Client: The target is TsaE, a tRNA threonylcarbamoyladenosine biosynthesis protein from Acidobacteriota: MAGWAGPVELANAEATEALGAALAARLVPTTLLLLEGPLGAGKTTLVRGVVGGLGGDPKEVCSPTFTLQAVYPVPAGRIRRLHHLDLYRLRGLPRAPWEELGIVESLEDPAGVTAIEWPEEWPWLAEAGQWVLRVQLSLFGEGRRASVVWLTAPPHEPGTGGSAELSA

The starting minibinder is: SPFSAAERKAILKLLVAFLSADLPPRLARRLRRIRRALQAGDPEAVPDLEEDVREAIEAVPPEDAERLRELLAELQEARRQ

Structure prediction before any mutation:
């Protein structure tokens, strides 16, 4: 797998899923994944990879565009649930129903990780999470490109805002 | 943690309400500091949160103010437990 010091090129959906699985190995409880990018950039495919990498069933992962949120059980380690939110339908609204979405419950789940698709209108989300990983997906030729950055890193991860890289 | 689960939840509800309400920058910065202090588990870094909430109530529209009063009451109840 390519390093995360710069953009990662993703030739196809399998590559996007593999990146998700690689990210899963780096997650700790209460991590917030912010998944940015245009329609078709692979945000849901990445979530599928994360769920699979945590030992869950990737086939359970569907875009929660109309349901707004879903929760997938995962058996790996200290993480037991992935909370999956999709804010696409909330764009342009003067007031989003944050409490009804259960965002506090997902962020406070001590055995959970939260992945949010379409977070761009609400930059404050990066400040609500304990550990915050931003993945920016873009279209690139026939494939995709991803930038992966810790905005707030857990202990022993590279610092915020940098393209600084993987270390043990 | 020096905070009970109920207290942490009440504080996070307040932070989400504040951060989503587009408060004045000085107050928003102060509340974000409180979030980081909660992450560090340092109660002395969470100063007069109830006073910050009362100040925010004065700065937001009436429906937001009513919601903040409800959340302040939840925090006060959580602290009594």
């Amino acid at each position: 797998m390519a390093g995360w010091a710069g953009p990662v090129e993703l030739a196809n959906a399998e590559a996007t899923e593999a990146l998700g699985a690689a990210l899963a190995a780096r997650l700790v409880p209460t991590t917030l994944l912010l998944l940015e990018g245009p329609l078709g950039a692979g945000k849901t495919t990445l979530v599928r990879g994360v769920v699979g990498g945590l030992g869950g069933d990737p086939k359970e992962v569907c875009s929660p565009t109309f349901t707004l949120q879903a929760v997938y059980p995962v058996p790996a380690g200290r993480i037991r649930r992935l909370h999956h939110l999709d804010l696409y339908r909330l764009r342009g609204l003067p007031r989003a129903p944050w409490e009804e979405l259960g965002i506090v419950e997902s962020l406070e789940d001590p055995a959970g990780v939260t992945a949010i698709e379409w977070p761009e209108e609400w930059p404050w989300l990066a400040e609500a999470g304990q550990w915050v990983l931003r993945v920016q997906l873009s279209l690139f030729g026939e494939g995709r490109r991803a930038s992966v950055v810790w905005l707030t890193a857990p202990p022993h991860e590279p610092g915020t805002g940098g393209s600084a890289e993987l270390s043990a | 943690s020096p905070f009970s689960a109920a207290e942490r939840k009440a504080i996070l509800k307040l932070l989400v309400a504040f951060l989503s309400a587009d408060l004045p920058p000085r107050l928003a910065r102060r509340l974000r500091r409180i979030r980081r202090a909660l992450q560090a588990g340092d109660p002395e870094a969470v100063p007069d949160l109830e006073e910050d909430v009362r100040e925010a109530i004065e700065a937001v529209p009436p429906e937001d103010a009513e919601r903040l009063r409800e959340l302040l009451a939840e925090l006060q109840e959580a602290r009594r437990q």

Where do they meet?

Consultant: At a largely helical target surface where hydrophobic V104 and W124 lie among acidic E105, E108 and E127. Binder helix 1 covers the hydrophobic patch, helix 2 reaches target E127 through Q130, and helix 4 pairs charges with target R95 and E99. All structures and binding effects here are computed, not measured.

Client: The first trial mutates the binder with L12M. This helix 1 leucine rests against target V104 and E108. Is binding tighter or looser?

Consultant: Tighter, by prediction, so this becomes the working design. Methionine keeps both contacts and adds target L107, probably because its longer, flexible chain reaches farther across the patch.

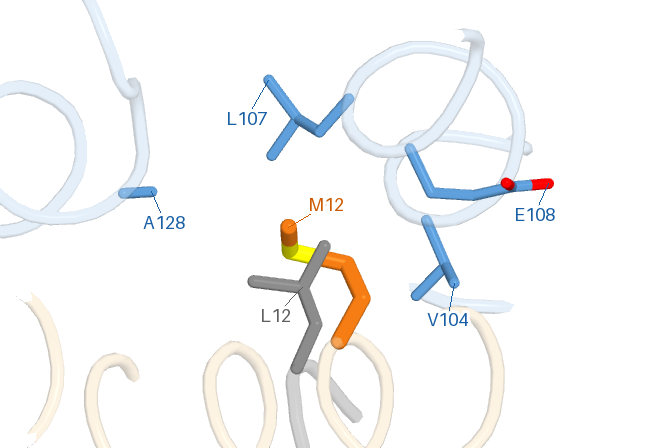
L12M beside target V104, L107, E108 and A128, with the old side chain gray, the new one orange and target residues blue. In every panel, a dashed line is a polar contact in that particular model; the description keeps to bonds found in a majority of the models.

Client: In helix 2, R35 meets target E127 through packing, a salt bridge and a backbone hydrogen bond. Q39 bonds to the target's G129 backbone and touches Q130, while E58 in helix 3 has no steady contact. Where does R35K+Q39F+E58G stand?

Consultant: Ahead in the predictions, and all three carry forward. Lysine preserves the arginine's interactions, phenylalanine lies against target G129 and Q130, and binder R8 gains a salt bridge to target E108. The ring may suit that loop, but no single mutation can take the credit.

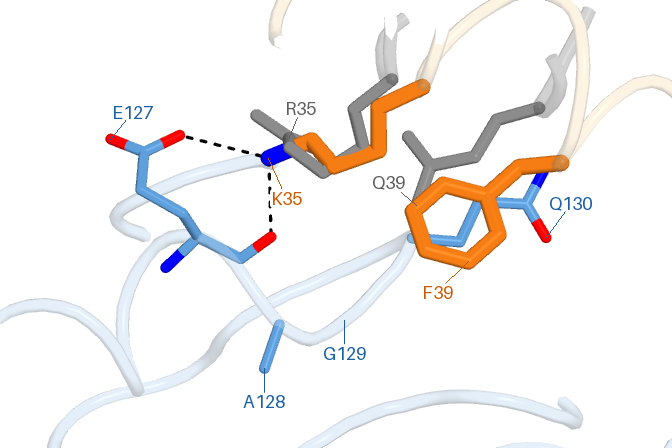
Q39F and R35K beside target E127, A128, G129 and Q130.

Client: E63 in helix 4 forms a salt bridge with target R95. Does E63Y improve binding, or is it a liability?

Consultant: It is a predicted liability, so E63 stays. Tyrosine leans on target R95, which apparently does not repay the lost charge pairing.

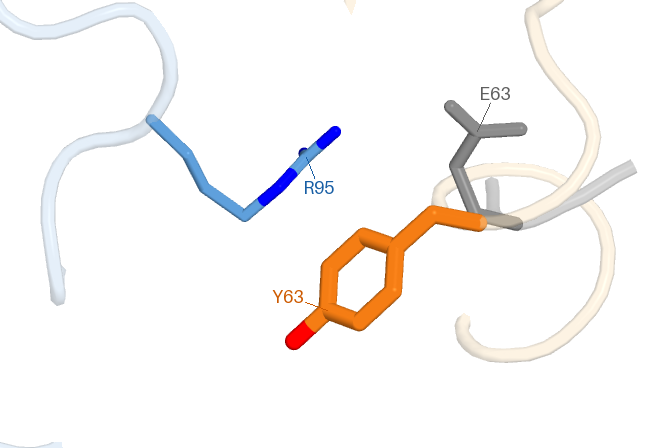
E63Y beside target R95.

Client: Binder S4, in a loop, and P47 and V53, in helix 3, have no lasting target contact. Which way would binding move with S4T+P47E+V53A?

Consultant: Probably nowhere; computed binding stays about flat, and the mutations are not kept. The replacements do not engage the target either, which may be why.

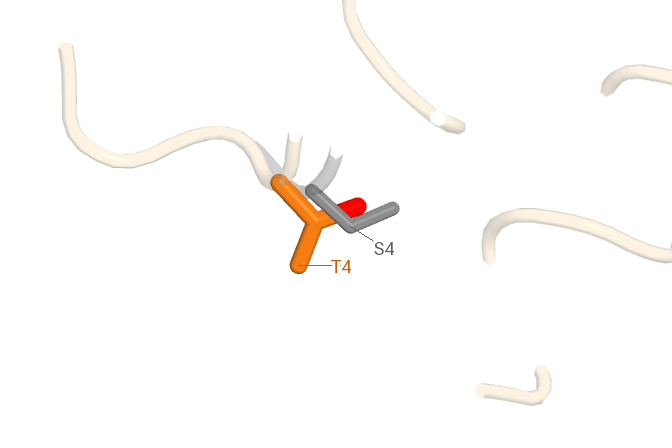
S4T, with no target residue near enough to draw.

Client: Suppose D64L replaces the helix 4 aspartate that pairs with target R95. Is that an upgrade?

Consultant: Yes, a predicted upgrade, and it joins the working design. Leucine gives up the salt bridge and makes no steady target contact, so the contacts do not explain the gain. Its greater preference for helices is one possibility.

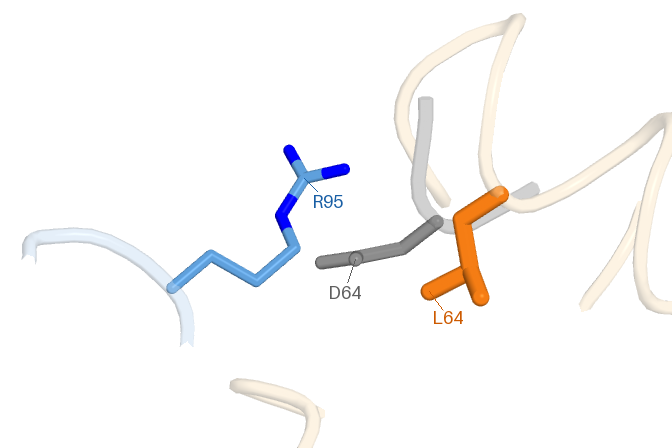
D64L beside target R95.

Client: K9 in helix 1 lies against target E105 and forms a salt bridge with it. Is K9M stronger or weaker?

Consultant: Much weaker, as modelled. Methionine touches target V104 and E105, but the bridge is gone, and binder R8 leaves target P110. Packing seems a poor substitute for charge here, so K9 stays.

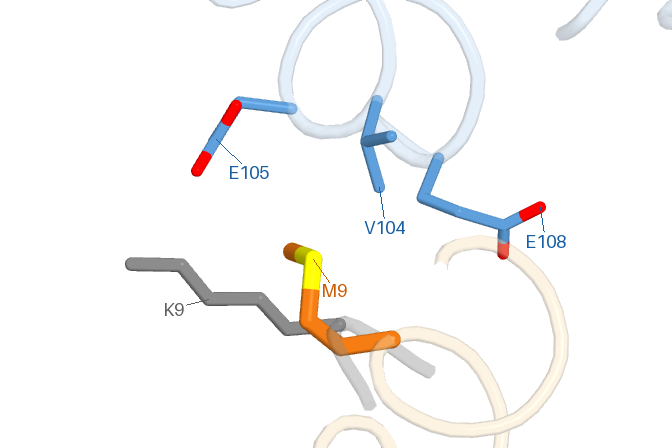
K9M beside target V104, E105 and E108.

Client: P61S changes a binder loop residue with no stable target contact. Does it bind more tightly or more loosely?

Consultant: Neither; it is expected to bind about as well. Serine also finds no partner, suggesting a tolerant position. The working design keeps proline.

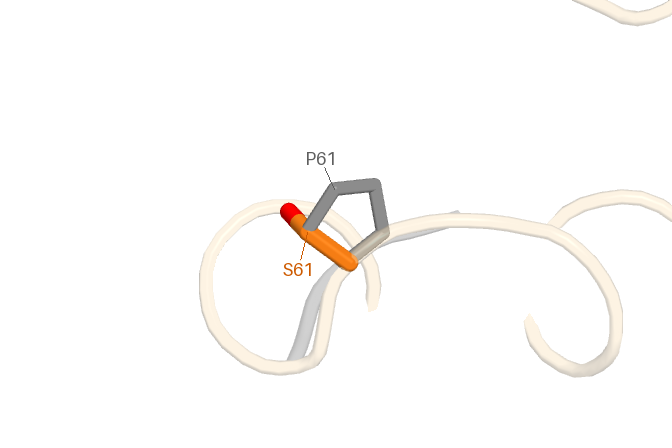
P61S, with no target residue within drawing range.

Client: M12L+K35R+F39Q restores three starting residues. At present M12 touches target V104, L107 and E108, K35 holds target E127, and F39 covers target G129 and Q130. Where does this trial stand?

Consultant: Far behind in predicted binding, so it is dropped. Leucine loses target L107. Arginine bonds to the target backbone at E127 and G129 without the salt bridge, and glutamine lies against target Q130 and W131. Binder R8 also loses target E108 and P110, and binder V16 loses target W98. This suggests the three current residues matter as a group.

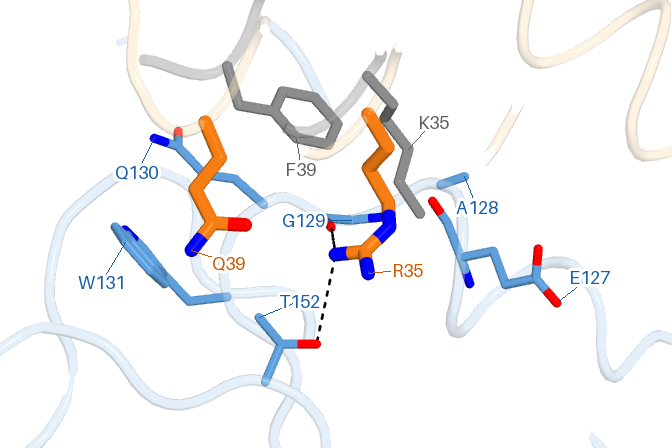
F39Q and K35R beside target E127 through W131 and T152.

Client: In helix 1, R8 pairs with target E108 and touches P110, and K13 rests on target V104. L71 in helix 4 grazes target E99. Does R8Y+K13F+L71Y help or hurt?

Consultant: It hurts predicted binding badly and is set aside. The variant cannot be placed reliably on the target, so its contacts are unknown. Losing two positive charges near an acidic surface could be responsible, as could the bulk of three rings.

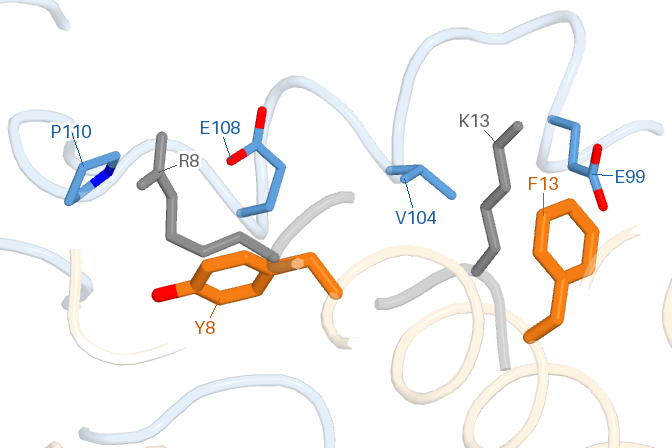
R8Y and K13F laid onto the earlier design's pose, beside target E99, V104, E108 and P110.

Client: If F39G removes the ring lying on target G129 and Q130, which way does binding go?

Consultant: Sharply downward, by prediction, so F39 stays. Glycine only brushes target Q130, and binder K35 loses its bridge to target E127 while gaining a bond to the G129 backbone. The ring probably helps seat helix 2, though glycine may also loosen the helix itself.

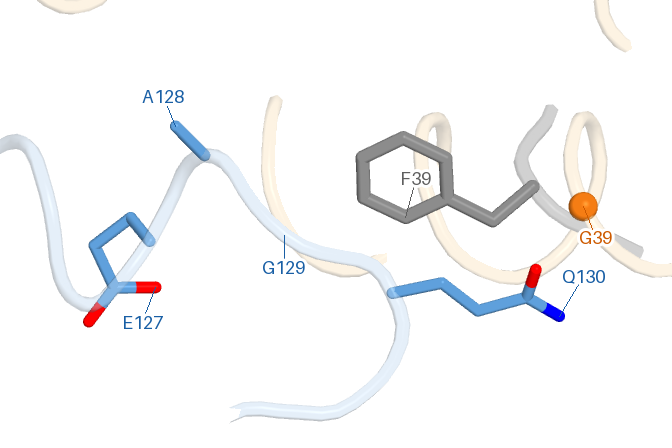
F39G beside target E127, A128, G129 and Q130.

Client: Take M12V+L19H+F39Q. M12 contacts target V104, L107 and E108; L19, also in helix 1, contacts target W124, E127 and A128; and F39 contacts target G129 and Q130. An upgrade?

Consultant: No, a large predicted downgrade, and it is not kept. The binder shifts position. On the target, valine misses L107, histidine keeps only W124, and glutamine moves to E127. Among other changes, binder K9 loses its bridge to target E105. Reduced hydrophobic packing is a plausible cause, but the three effects cannot be separated.

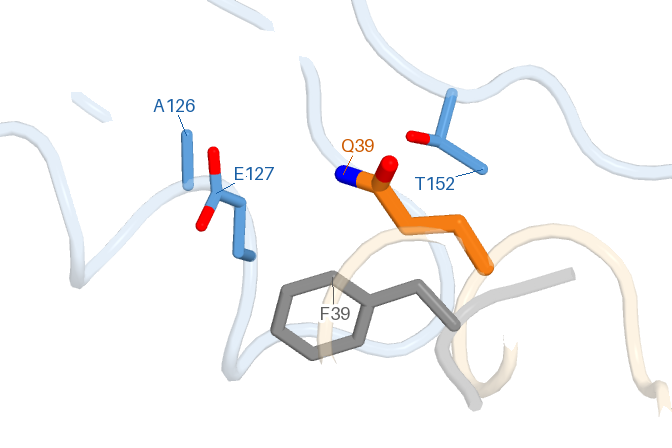
F39Q with the old binder laid onto the new pose, beside target A126, E127 and T152.

Client: R8Q+L19K+S20T alters R8, which meets target E108 and P110; L19, on target W124, E127 and A128; and S20, also on target W124. Stronger or weaker?

Consultant: Far weaker in the modelling, with no dependable bound arrangement, so the working design stands. A charge at position 19 may disrupt hydrophobic packing, though either other mutation could contribute.

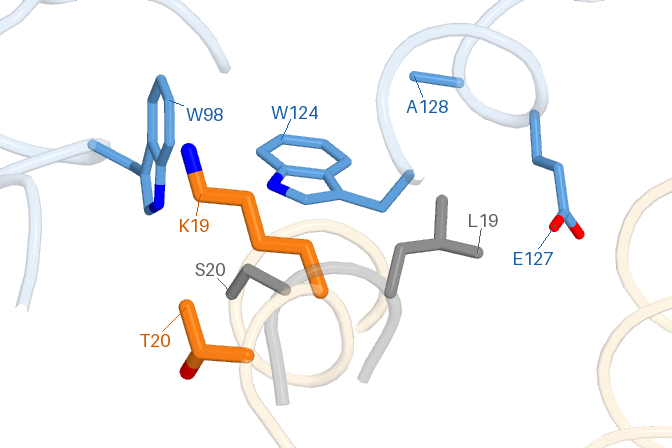
L19K and S20T laid onto the earlier design's pose, beside target W98, W124, E127 and A128.

Client: R8H alone replaces the arginine that bridges to target E108 and touches P110. Tighter or looser?

Consultant: Much looser, as computed, and R8 stays. Histidine touches target E108 without a salt bridge and misses P110. Binder S20 gains target W98, but binder R32 and K35 each lose a polar link to target E127. The position seems to need arginine's reach and charge, which the shorter, mostly neutral histidine lacks.

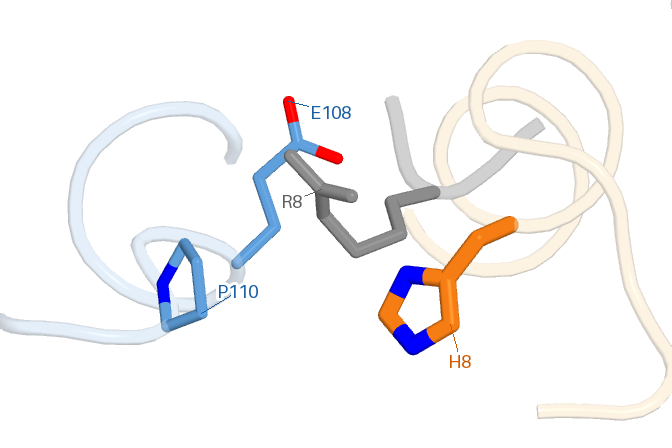
R8H beside target E108 and P110.

Client: In the current working design, E63 only skims target R95. Where does E63L stand?

Consultant: Behind, according to the predictions, so it is left out. Leucine has no steady target contact, and binder R32 loses its packing and salt bridge with target E127. Negative charge near target R95 may help even without close contact.

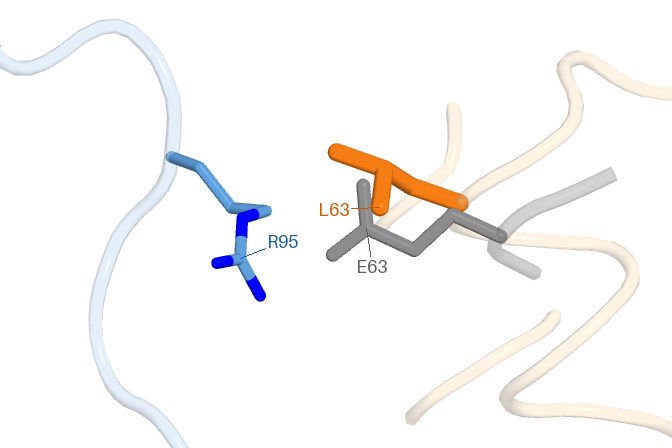
E63L beside target R95.

Client: A40 in helix 2 just reaches target Q130. Is A40T an improvement or a liability?

Consultant: A serious predicted liability, so alanine remains. Threonine makes no lasting contact, while binder R8 loses target P110 and binder R32 loses target E127. Local contacts do not explain so large an effect; a side chain branched near the backbone may disturb the helix.

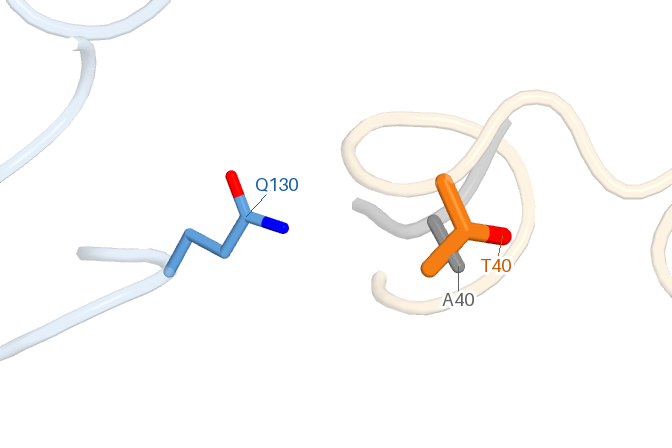
A40T beside target Q130.

Client: If the working design acquires E63I, replacing the glutamate that grazes target R95, where does binding move?

Consultant: Steeply downward in the predictions, so E63 stays. Isoleucine finds no steady partner, binder R32 lets go of target E127, and binder K35 no longer packs against it. As with tyrosine and leucine, the charge is lost, and isoleucine's poorer fit to helices may explain why it fares worse than leucine.

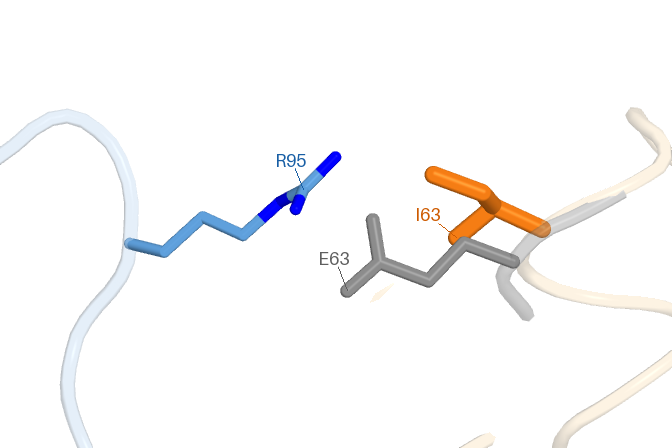
E63I beside target R95.

Client: Suppose L19K comes alone, replacing the leucine against target W124, E127 and A128. Is that an upgrade?

Consultant: No, a major computed downgrade, and it is discarded. No trustworthy binding position emerges. Despite the nearby target E127, this spot appears to need a nonpolar side chain. This mutation could by itself account for the R8Q+L19K+S20T result.

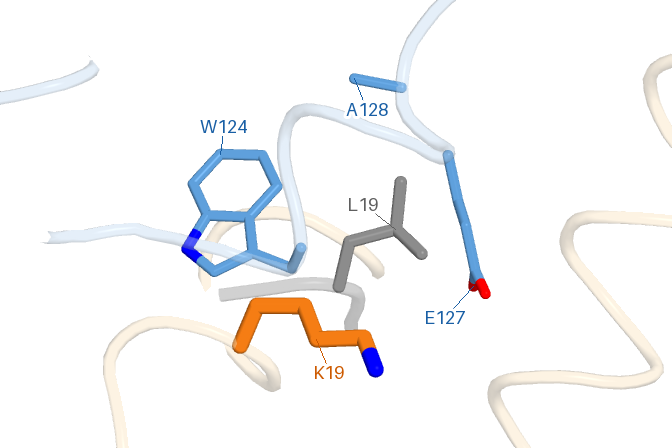
L19K laid onto the earlier design's pose, beside target W124, E127 and A128.

Client: Binder S20 touches target W124, binder R32 packs and pairs with target E127, and binder E63 brushes target R95. Is S20N+R32M+E63D stronger or weaker?

Consultant: Much weaker by prediction, with no reliable placement, so it is not adopted. Crowding at target W124 or losing a bridge to target E127 could matter. Aspartate keeps the charge at position 63, but its own effect is hidden by the other mutations.

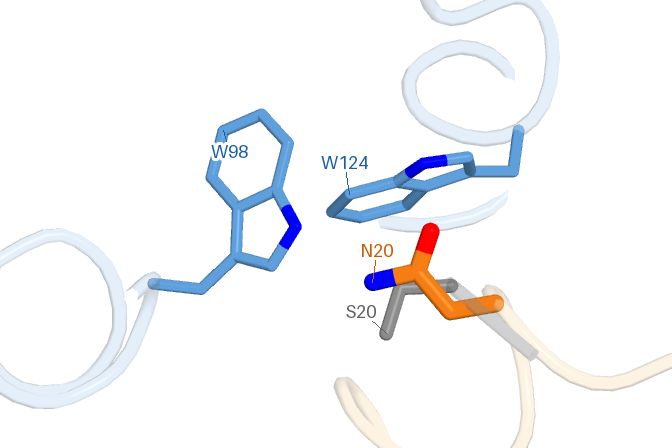
S20N beside target W98 and W124.

Client: Which design comes out best overall?

Consultant: The one carrying L12M+R35K+Q39F+E58G+D64L, predicted to bind far better than the start, with a confidently modelled interface: SPFSAAERKAIMKLLVAFLSADLPPRLARRLRRIKRALFAGDPEAVPDLEEDVREAIGAVPPELAERLRELLAELQEARRQ

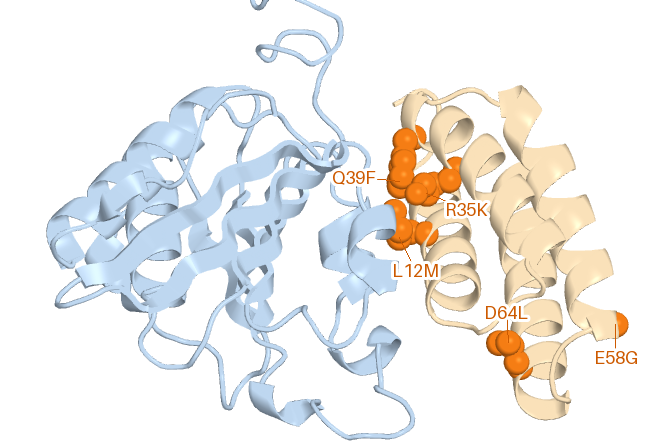
The whole final complex, with the target pale blue, the binder pale orange and side chains that differ from the start as orange spheres.

Client: What does this target want from a binder?

Consultant: The predictions favor a hydrophobic centre bordered by positive charges. In the centre, they prefer methionine at binder position 12, reaching target V104 and L107, and leucine at 19 against target W124, with binder V16 packing between them. Phenylalanine at 39 covers the target loop at G129 and Q130.

Around these, long basic side chains meet the target's glutamates: binder R8 with target E108, binder K9 with target E105, and binder R32 and K35 with target E127. Single mutations support R8 and K9 most directly. Binder R67 also pairs with target E99, though no trial tests it.

At the binder's margins, the predictions favor alanine at 40, glutamate at 63 and leucine at 64, the last a reminder that not every salt bridge is worth keeping. They disfavor putting lysine at 19, removing the charge at 8 or 9, stripping the ring from 39, and placing threonine at 40 or a hydrophobic residue at 63.